# Designing a minibinder for a BlaI/MecI/CopY family regulator

The target is a BlaI/MecI/CopY family transcriptional regulator from Lachnospiraceae.

Target sequence: MQTLTRKEEQIMQAVWQIGHPCLISEILKKDTTLKRNTVAPGIITLTKKGYLKVDSIGKSMTRTGRAYAPIVTQHAYDEQQKLIQCVVDSQTTKDGILNYIQLLIDTNQADDAFRANLKEKIEK

Starting minibinder: NEYELIEKDYLRRIDELIDKIDVTERRLVELMPLELQYPEGSEEAKKVQKEIRATRRKLKDEQQEYEEVYEAFADFLEDVGEDEDEDFDEDFED

A model of the two together, with the target as the first chain:
Amino acid sequence: MQTLTRKEEQIMQAVWQIGHPCLISEILKKDTTLKRNTVAPGIITLTKKGYLKVDSIGKSMTRTGRAYAPIVTQHAYDEQQKLIQCVVDSQTTKDGILNYIQLLIDTNQADDAFRANLKEKIEK
Amino acid sequence: NEYELIEKDYLRRIDELIDKIDVTERRLVELMPLELQYPEGSEEAKKVQKEIRATRRKLKDEQQEYEEVYEAFADFLEDVGEDEDEDFDEDFED
Repeated sequence: MQTLTRKEEQIMQAVWQIGHPCLISEILKKDTTLKRNTVAPGIITLTKKGYLKVDSIGKSMTRTGRAYAPIVTQHAYDEQQKLIQCVVDSQTTKDGILNYIQLLIDTNQADDAFRANLKEKIEK
Repeated sequence: NEYELIEKDYLRRIDELIDKIDVTERRLVELMPLELQYPEGSEEAKKVQKEIRATRRKLKDEQQEYEEVYEAFADFLEDVGEDEDEDFDEDFED
């Protein structure tokens, strides 16, 4: 899954917050800092990157009322970005992995099952 | 028509950059296990770390080029008035 630019991510954040197939005008209402001339090409690039799909009946690209739905969930994207960022921003890969585990703990995402599995791997 | 040719050229350039960025990102993912193969502080680990930093710089440069082409395409679409949803999807102020 390819990483997003800041603008592409901003568009996806609006789409995920809407929570249903949505129109460009709904995206612009959700995030008033976005401009139509940024969103329109971003829809094209996000579709090519596999983040969005057209959710209406397939017709002419000039057709009014096309809705867009996310393929990639916000949770899946957020988890992937956190892991990648921890690893590539650290001096070593091992430090990045430890920093990601710490992030999971700090954000209450390290449930009992995860903690048990981690302890088992440490004990060999 | 002429606008269609220009639009297709922008889309081709964007598609090529998306592919270049994908390759560079995959290289970063490949380098992580290579670092783990070597003792911490070894010359081999240092070489992998150096390549990781170089690959991250390449990625940043490719992403910057992508953003530039993206903005040029957005400007082109604004100039030709091409917006699939603009006319029906807006609440008009009276």

Every structure and binding outcome here comes from computation, and none was measured.

## Round 1: I18V, E25R and F88L

In the binder's first helix, I18 lay against target K48 and K49, its backbone bonded to Q2, while E25 hydrogen-bonded to target T3. F88, in the tail, grazed target residues 64 to 66.

Together, I18V, E25R and F88L were predicted to impair binding and were dropped. No reliable bound structure emerged, so the cause remained unclear, though arginine could hardly replace glutamate as a hydrogen-bond acceptor.

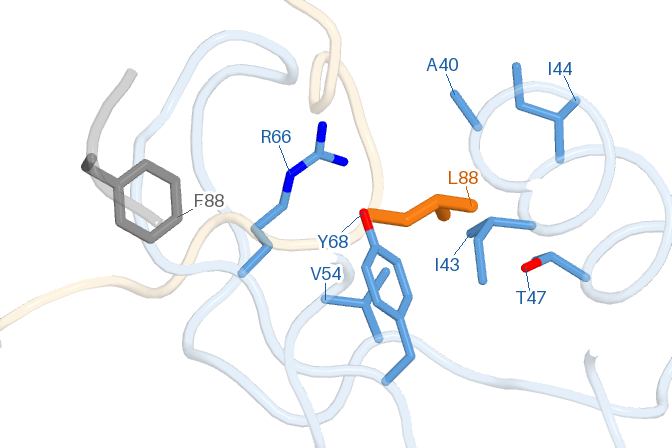
F88L, overlaid on the earlier pose near target I44, R66 and Y68, with the old side chain gray, the new one orange and target residues blue. Each close-up shows one of several predicted models, with close polar atoms joined by dashes; a bond that most other predictions lack is treated as absent in the text.

## Round 2: M32Y

M32, further along the first helix, rested on target V87 and T93. With tyrosine there, the design was a far better predicted binder and became the working design.

Y32 touched the same residues, so its broad, rigid ring probably covered this largely nonpolar patch more fully than flexible methionine had.

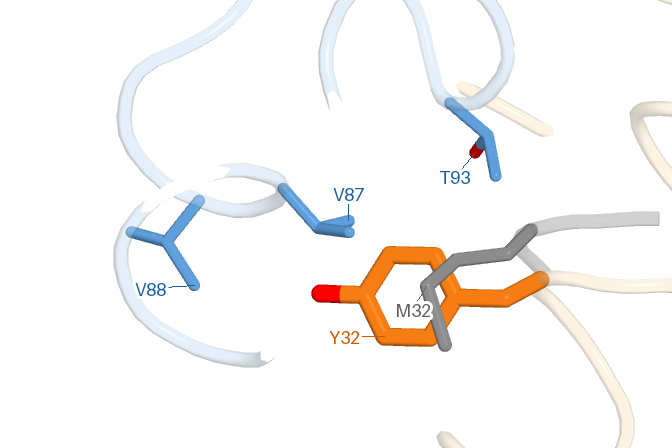
M32Y beside target V87, V88 and T93.

## Round 3: Y66H

In the second helix, Y66 contacted target T5, E8, T45 and K49 and hydrogen-bonded to E8. Y66H was predicted to destabilize the complex severely and was discarded.

Histidine held only T5, and binder Y70 slipped off target T45. The smaller ring was probably too short to span the site and reach E8.

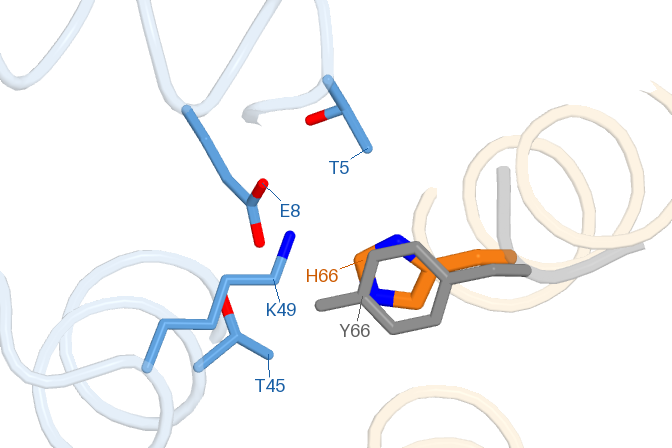
Y66H among target T5, E8, T45 and K49.

## Round 4: Y66H and A74S

Y66H, again replacing the tyrosine bonded to target E8, was paired with A74S, at a second-helix alanine that skimmed target N37. The pair ranked lower than the working design and was not kept.

H66 bonded to target K49 but still missed E8, and S74 bonded to target T38. The drop was milder than with Y66H alone, suggesting that serine partly compensated.

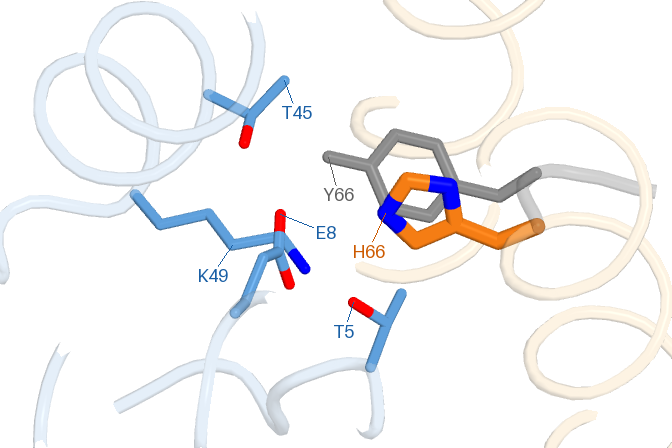
Y66H with target T5, E8, T45 and K49.

## Round 5: E82D and E90F

In the tail, E82 had no lasting partner, while E90 lay along target R63 and T64, sharing a backbone hydrogen bond with T64. E82D and E90F were predicted to be tolerated without gain, so the working design stayed.

D82 remained free. F90 moved to target A40 and I44, a natural surface for a phenyl ring, but binder L11 lost I44, perhaps cancelling any benefit.

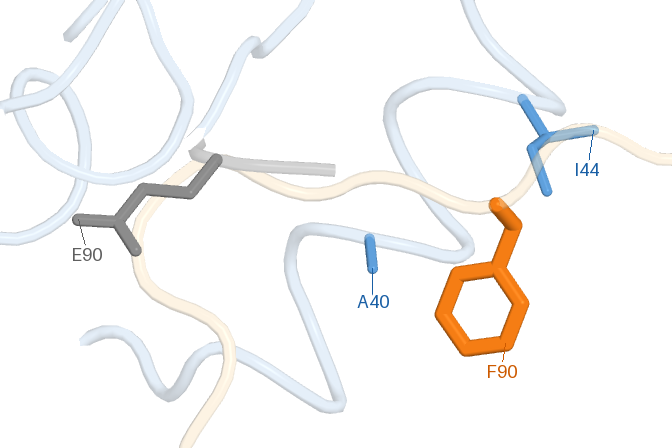
E90F near target A40 and I44, with the old binder overlaid on the new pose.

## Round 6: E40N, E78D and E90F

E40, in the loop between the helices, touched target T92 and sat near the like-charged D95. E78 leaned on target N37, and E90 on R63 and T64. The combination of E40N, E78D and E90F was predicted to improve binding and was carried forward.

N40 only brushed target T92 and K94, D78 hydrogen-bonded to N37, and F90 rested on T64. Relieving the repulsion with D95 may have helped, but no substitution could be credited alone.

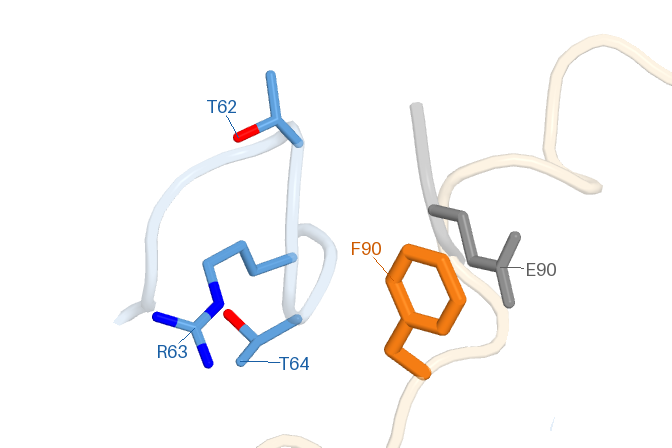
E90F near target T62, R63 and T64, with the old binder overlaid on the new pose.

## Round 7: D78G

D78G removed the side chain bonded to target N37 at the end of the second helix. Predicted binding was essentially unchanged, and aspartate stayed.

Glycine hardly reached N37, but the backbone of binder A74 picked up a bond to it. The aspartate's bond therefore seemed replaceable.

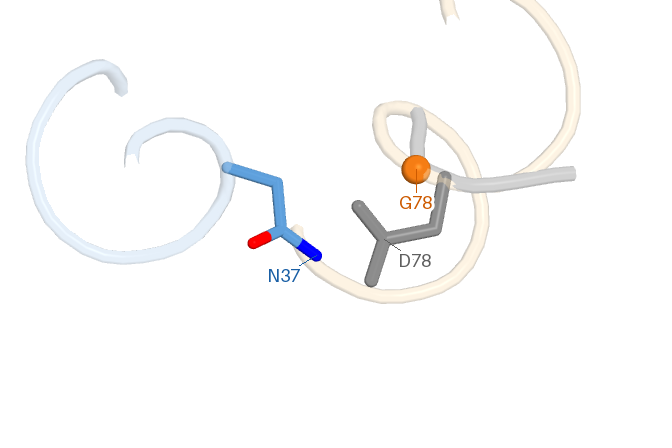
D78G beside target N37.

## Round 8: D15L, A74S and E86P

D15, in the first helix, formed a salt bridge with target K48. A74 skimmed target N37 and T38, and E86 in the tail had no steady partner. D15L, A74S and E86P were jointly predicted to stabilize the complex, giving a new working design.

L15 lay against K48, whose long hydrocarbon stem can suit leucine, and P86 grazed the target around I24 and S25. S74 bonded to T38 and the N37 backbone. A useful serine would fit round 4, though the others may have contributed.

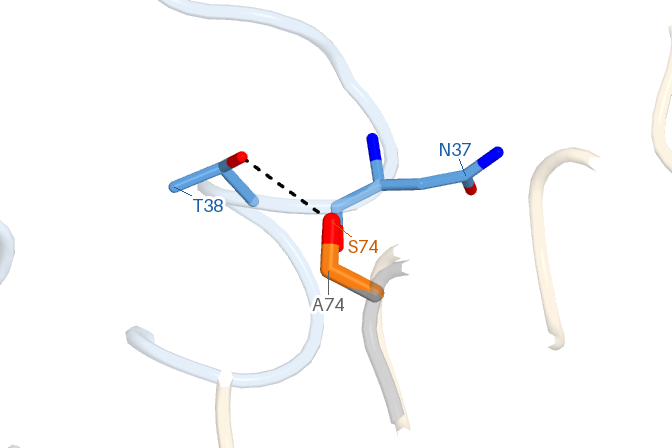
A74S beside target N37 and T38.

## Round 9: Q49M, Y70L and L77F

Along the second helix, Q49 grazed target T92 and L77 touched N37 and P41. Y70 covered target P41, G42 and T45 and bonded to the backbone of T38 and G42.

Q49M, Y70L and L77F made a much poorer predicted binder, which was set aside. Without a dependable model of the complex, losing the flat ring at 70 was only a suspect, as was crowding at 77.

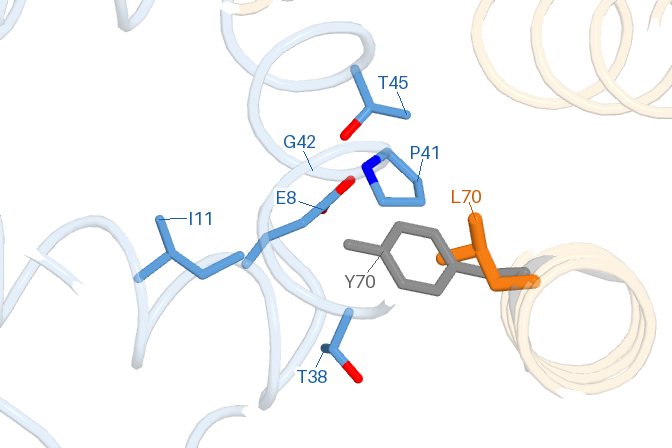
Y70L, overlaid on the earlier pose, near target T38, P41, G42 and T45.

## Round 10: L11I and E71K

L11 in the first helix touched target I44, and E71 in the second just reached target K7. With L11I and E71K the design ranked about level, and neither was adopted.

I11 kept the I44 contact, as might be expected of a similar hydrophobic residue. K71 found no partner, suggesting that little depended on this charge.

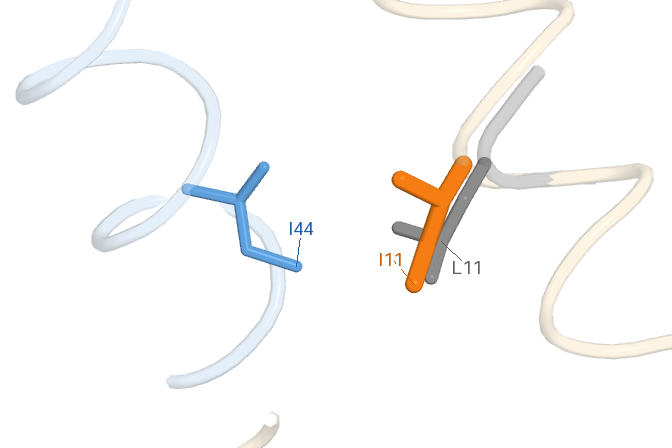
L11I against target I44.

## Round 11: Y66H

Y66H was tried in the updated working design, where Y66 touched target T5 and bonded to E8. It was predicted to be damaging, and tyrosine remained.

Once more histidine kept only T5, and binder Y70 lost target T45. New contacts elsewhere, including a salt bridge from binder D85 to target R63, apparently could not make up for that.

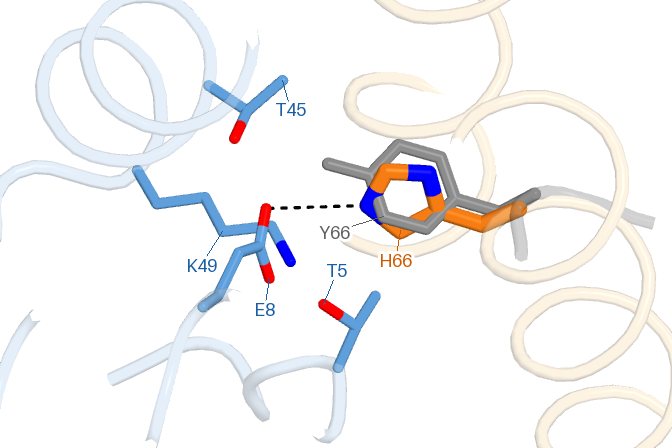
Y66H near target T5, E8, T45 and K49.

## Round 12: Y38L, F73H and D83N

Y38 in the connecting loop brushed target K94, F73 in the second helix rested on target P41, and D83 in the tail was free. Y38L, F73H and D83N ranked lower and were left behind.

L38 made a backbone bond to K94, N83 grazed target N37, and binder Y70 lost target T45. H73 still touched P41, but a polar ring may suit proline less well. The individual effects could not be separated.

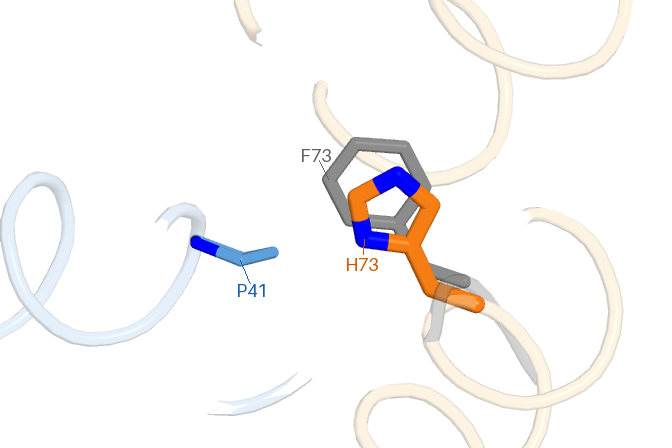
F73H against target P41.

## Round 13: E25S, L36E and N40I

E25 touched target Q2 and bonded to both the side chain and backbone of T3. L36 nestled against target T93, K94 and I97, while N40 skimmed T92 and K94. E25S, L36E and N40I were predicted to impair binding sharply and were rejected.

S25 and I40 had no stable contacts, and binder Q63 also lost T3. E36 traded leucine's packing for a salt bridge with K94. Both ends of the interface probably suffered.

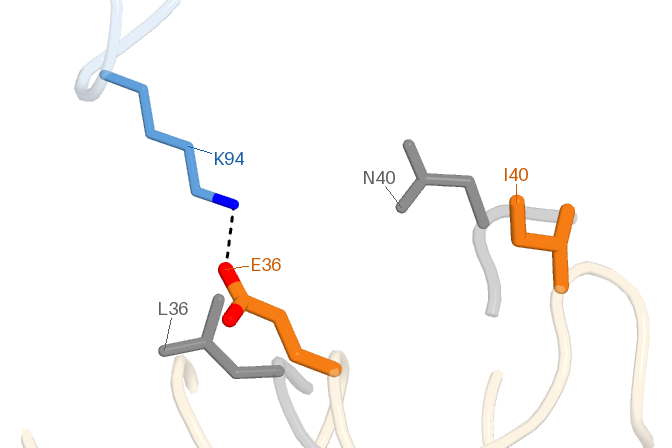
L36E and N40I near target K94, with the old binder overlaid on the new pose.

## Round 14: L36D, Y66D and D87E

L36 sat against target T93, K94 and I97, and Y66 bonded to target E8. In the tail, D87 touched target L23 and bonded to S25. L36D, Y66D and D87E ranked far lower, leaving the working design in place.

The complex could not be modelled with confidence. Plausibly, aspartate removed hydrophobic packing at 36 and, at 66, faced the like-charged E8.

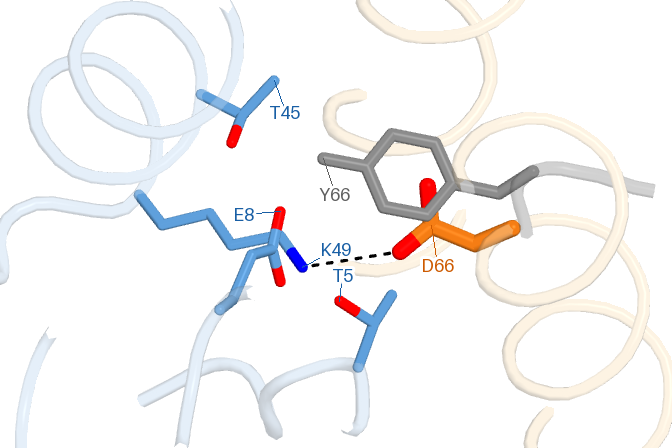
Y66D with target T5, E8, T45 and K49.

## Round 15: Y32W and P33F

Y32 covered target V87 and T93, while neighbouring P33 made no steady contact. Y32W with P33F was predicted to be advantageous, and both joined the working design.

W32 reached target I84 and V87, a hydrophobic surface suited to its larger ring. F33 stayed off the target, but replacing proline may have steadied the helix, so the credit could be shared.

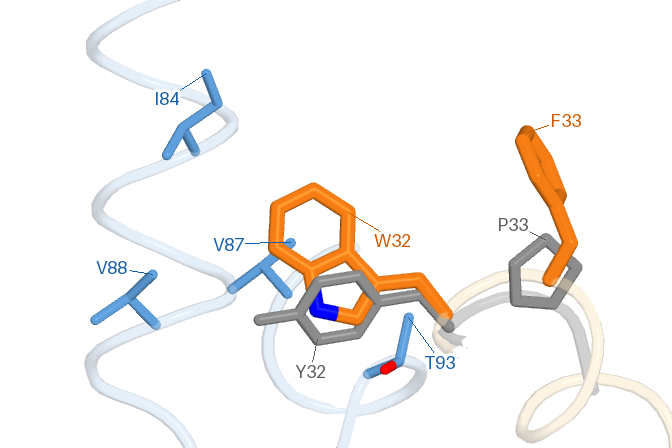
Y32W and P33F near target I84, V87, V88 and T93.

## Round 16: Q63A and E84S

Q63 in the second helix bonded to target T3, and E84 in the tail grazed target R36. Predicted binding held steady with Q63A and E84S, which were not retained.

Neither new residue contacted the target consistently. The Q63 bond looked dispensable, perhaps because binder E25 also held T3.

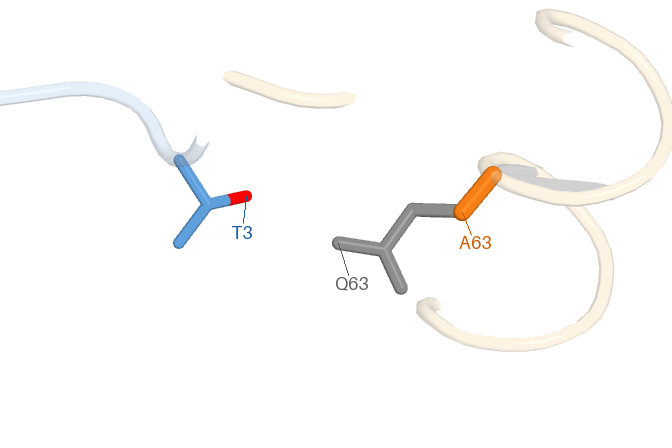
Q63A near target T3.

## Round 17: Y70F

Y70F removed the hydroxyl from the tyrosine bonded to the backbone of target T38 and G42. The change was predicted to be tolerated but no better, so Y70 stayed.

F70 lost those bonds yet still covered target P41, G42 and T45. The ring seemed to matter more than the hydroxyl, probably because glycine leaves room for a flat side chain against the helix.

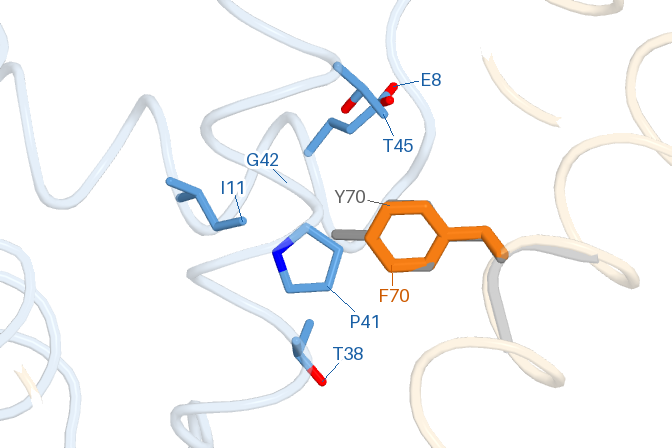
Y70F near target T38, P41, G42 and T45.

## Round 18: E84Q

E84Q neutralized the tail glutamate that brushed target R36. The design ranked about the same, and the substitution was not carried forward.

Q84 brushed R36 too. As in round 16, this charge appeared to add little.

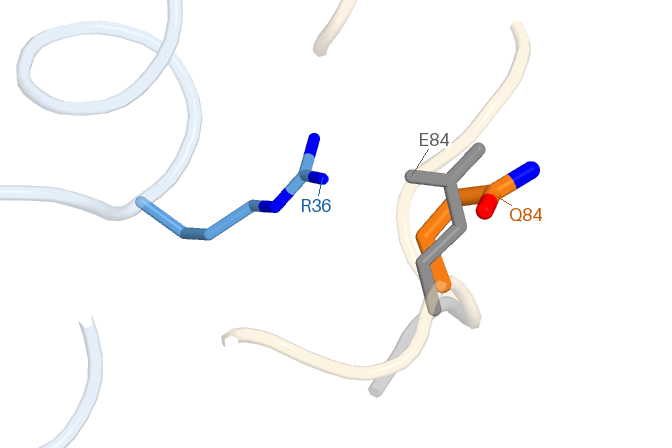
E84Q near target R36.

## Round 19: E35N and P39E

E35, late in the first helix, bonded to the side chain and backbone of target T93, and P39 in the loop skimmed K94. E35N and P39E were predicted to destabilize the complex and were not kept.

N35 only grazed target Q91 to T93, E39 had no partner, and binder W32 lost target I84. Asparagine was probably too short to hold T93, though losing proline may also have loosened the loop.

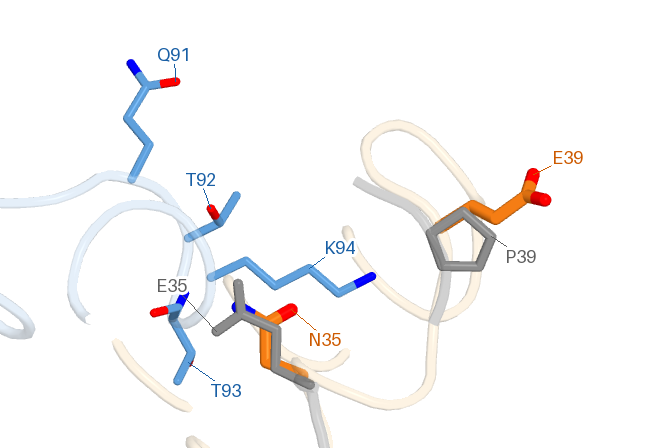
E35N and P39E near target Q91, T92, T93 and K94.

## The final design

The best design came from round 15 and was a far better predicted binder than the start, with a confidently modelled interface. It carried D15L, M32W, P33F, E40N, A74S, E78D, E86P and E90F.

Final sequence: NEYELIEKDYLRRILELIDKIDVTERRLVELWFLELQYPNGSEEAKKVQKEIRATRRKLKDEQQEYEEVYEAFSDFLDDVGEDEDPDFDFDFED

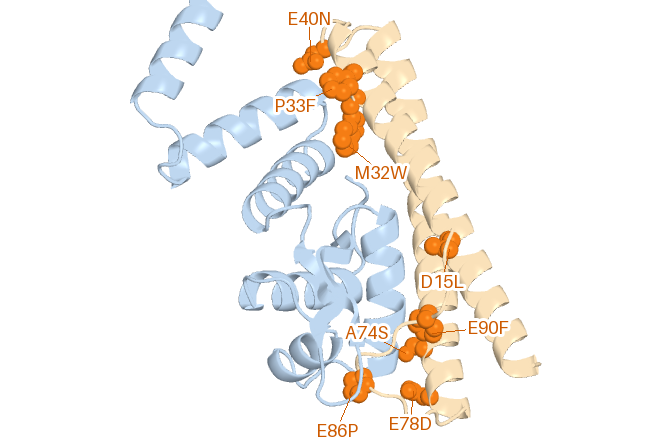
The final complex, with the target pale blue, the binder pale orange and side chains that differ from the start as orange spheres.

## What this target wants

The predictions favor aromatic rings at three binder positions. Position 32 suits a large ring on the target surface around V87, position 66 a tyrosine long enough to reach target E8, and position 70 tyrosine or phenylalanine over target P41, G42 and T45.

Other preferences rest on grouped substitutions and are less certain. The models favor leucine at 36 against target I97, phenylalanine at 73 on P41, glutamates at 25 and 35 to bond with T3 and T93, serine at 74 beside N37 and T38, and a neutral residue at 40 near D95.

The clearest thing to avoid is histidine at 66. Acids at 36 or 66, leucine at 70 and shorter side chains at 25 or 35 also appeared only in poorer predicted binders. By contrast, the side-chain hydrogen bonds from 63, 70 and 78, and the charge at 84, could be given up at little predicted cost.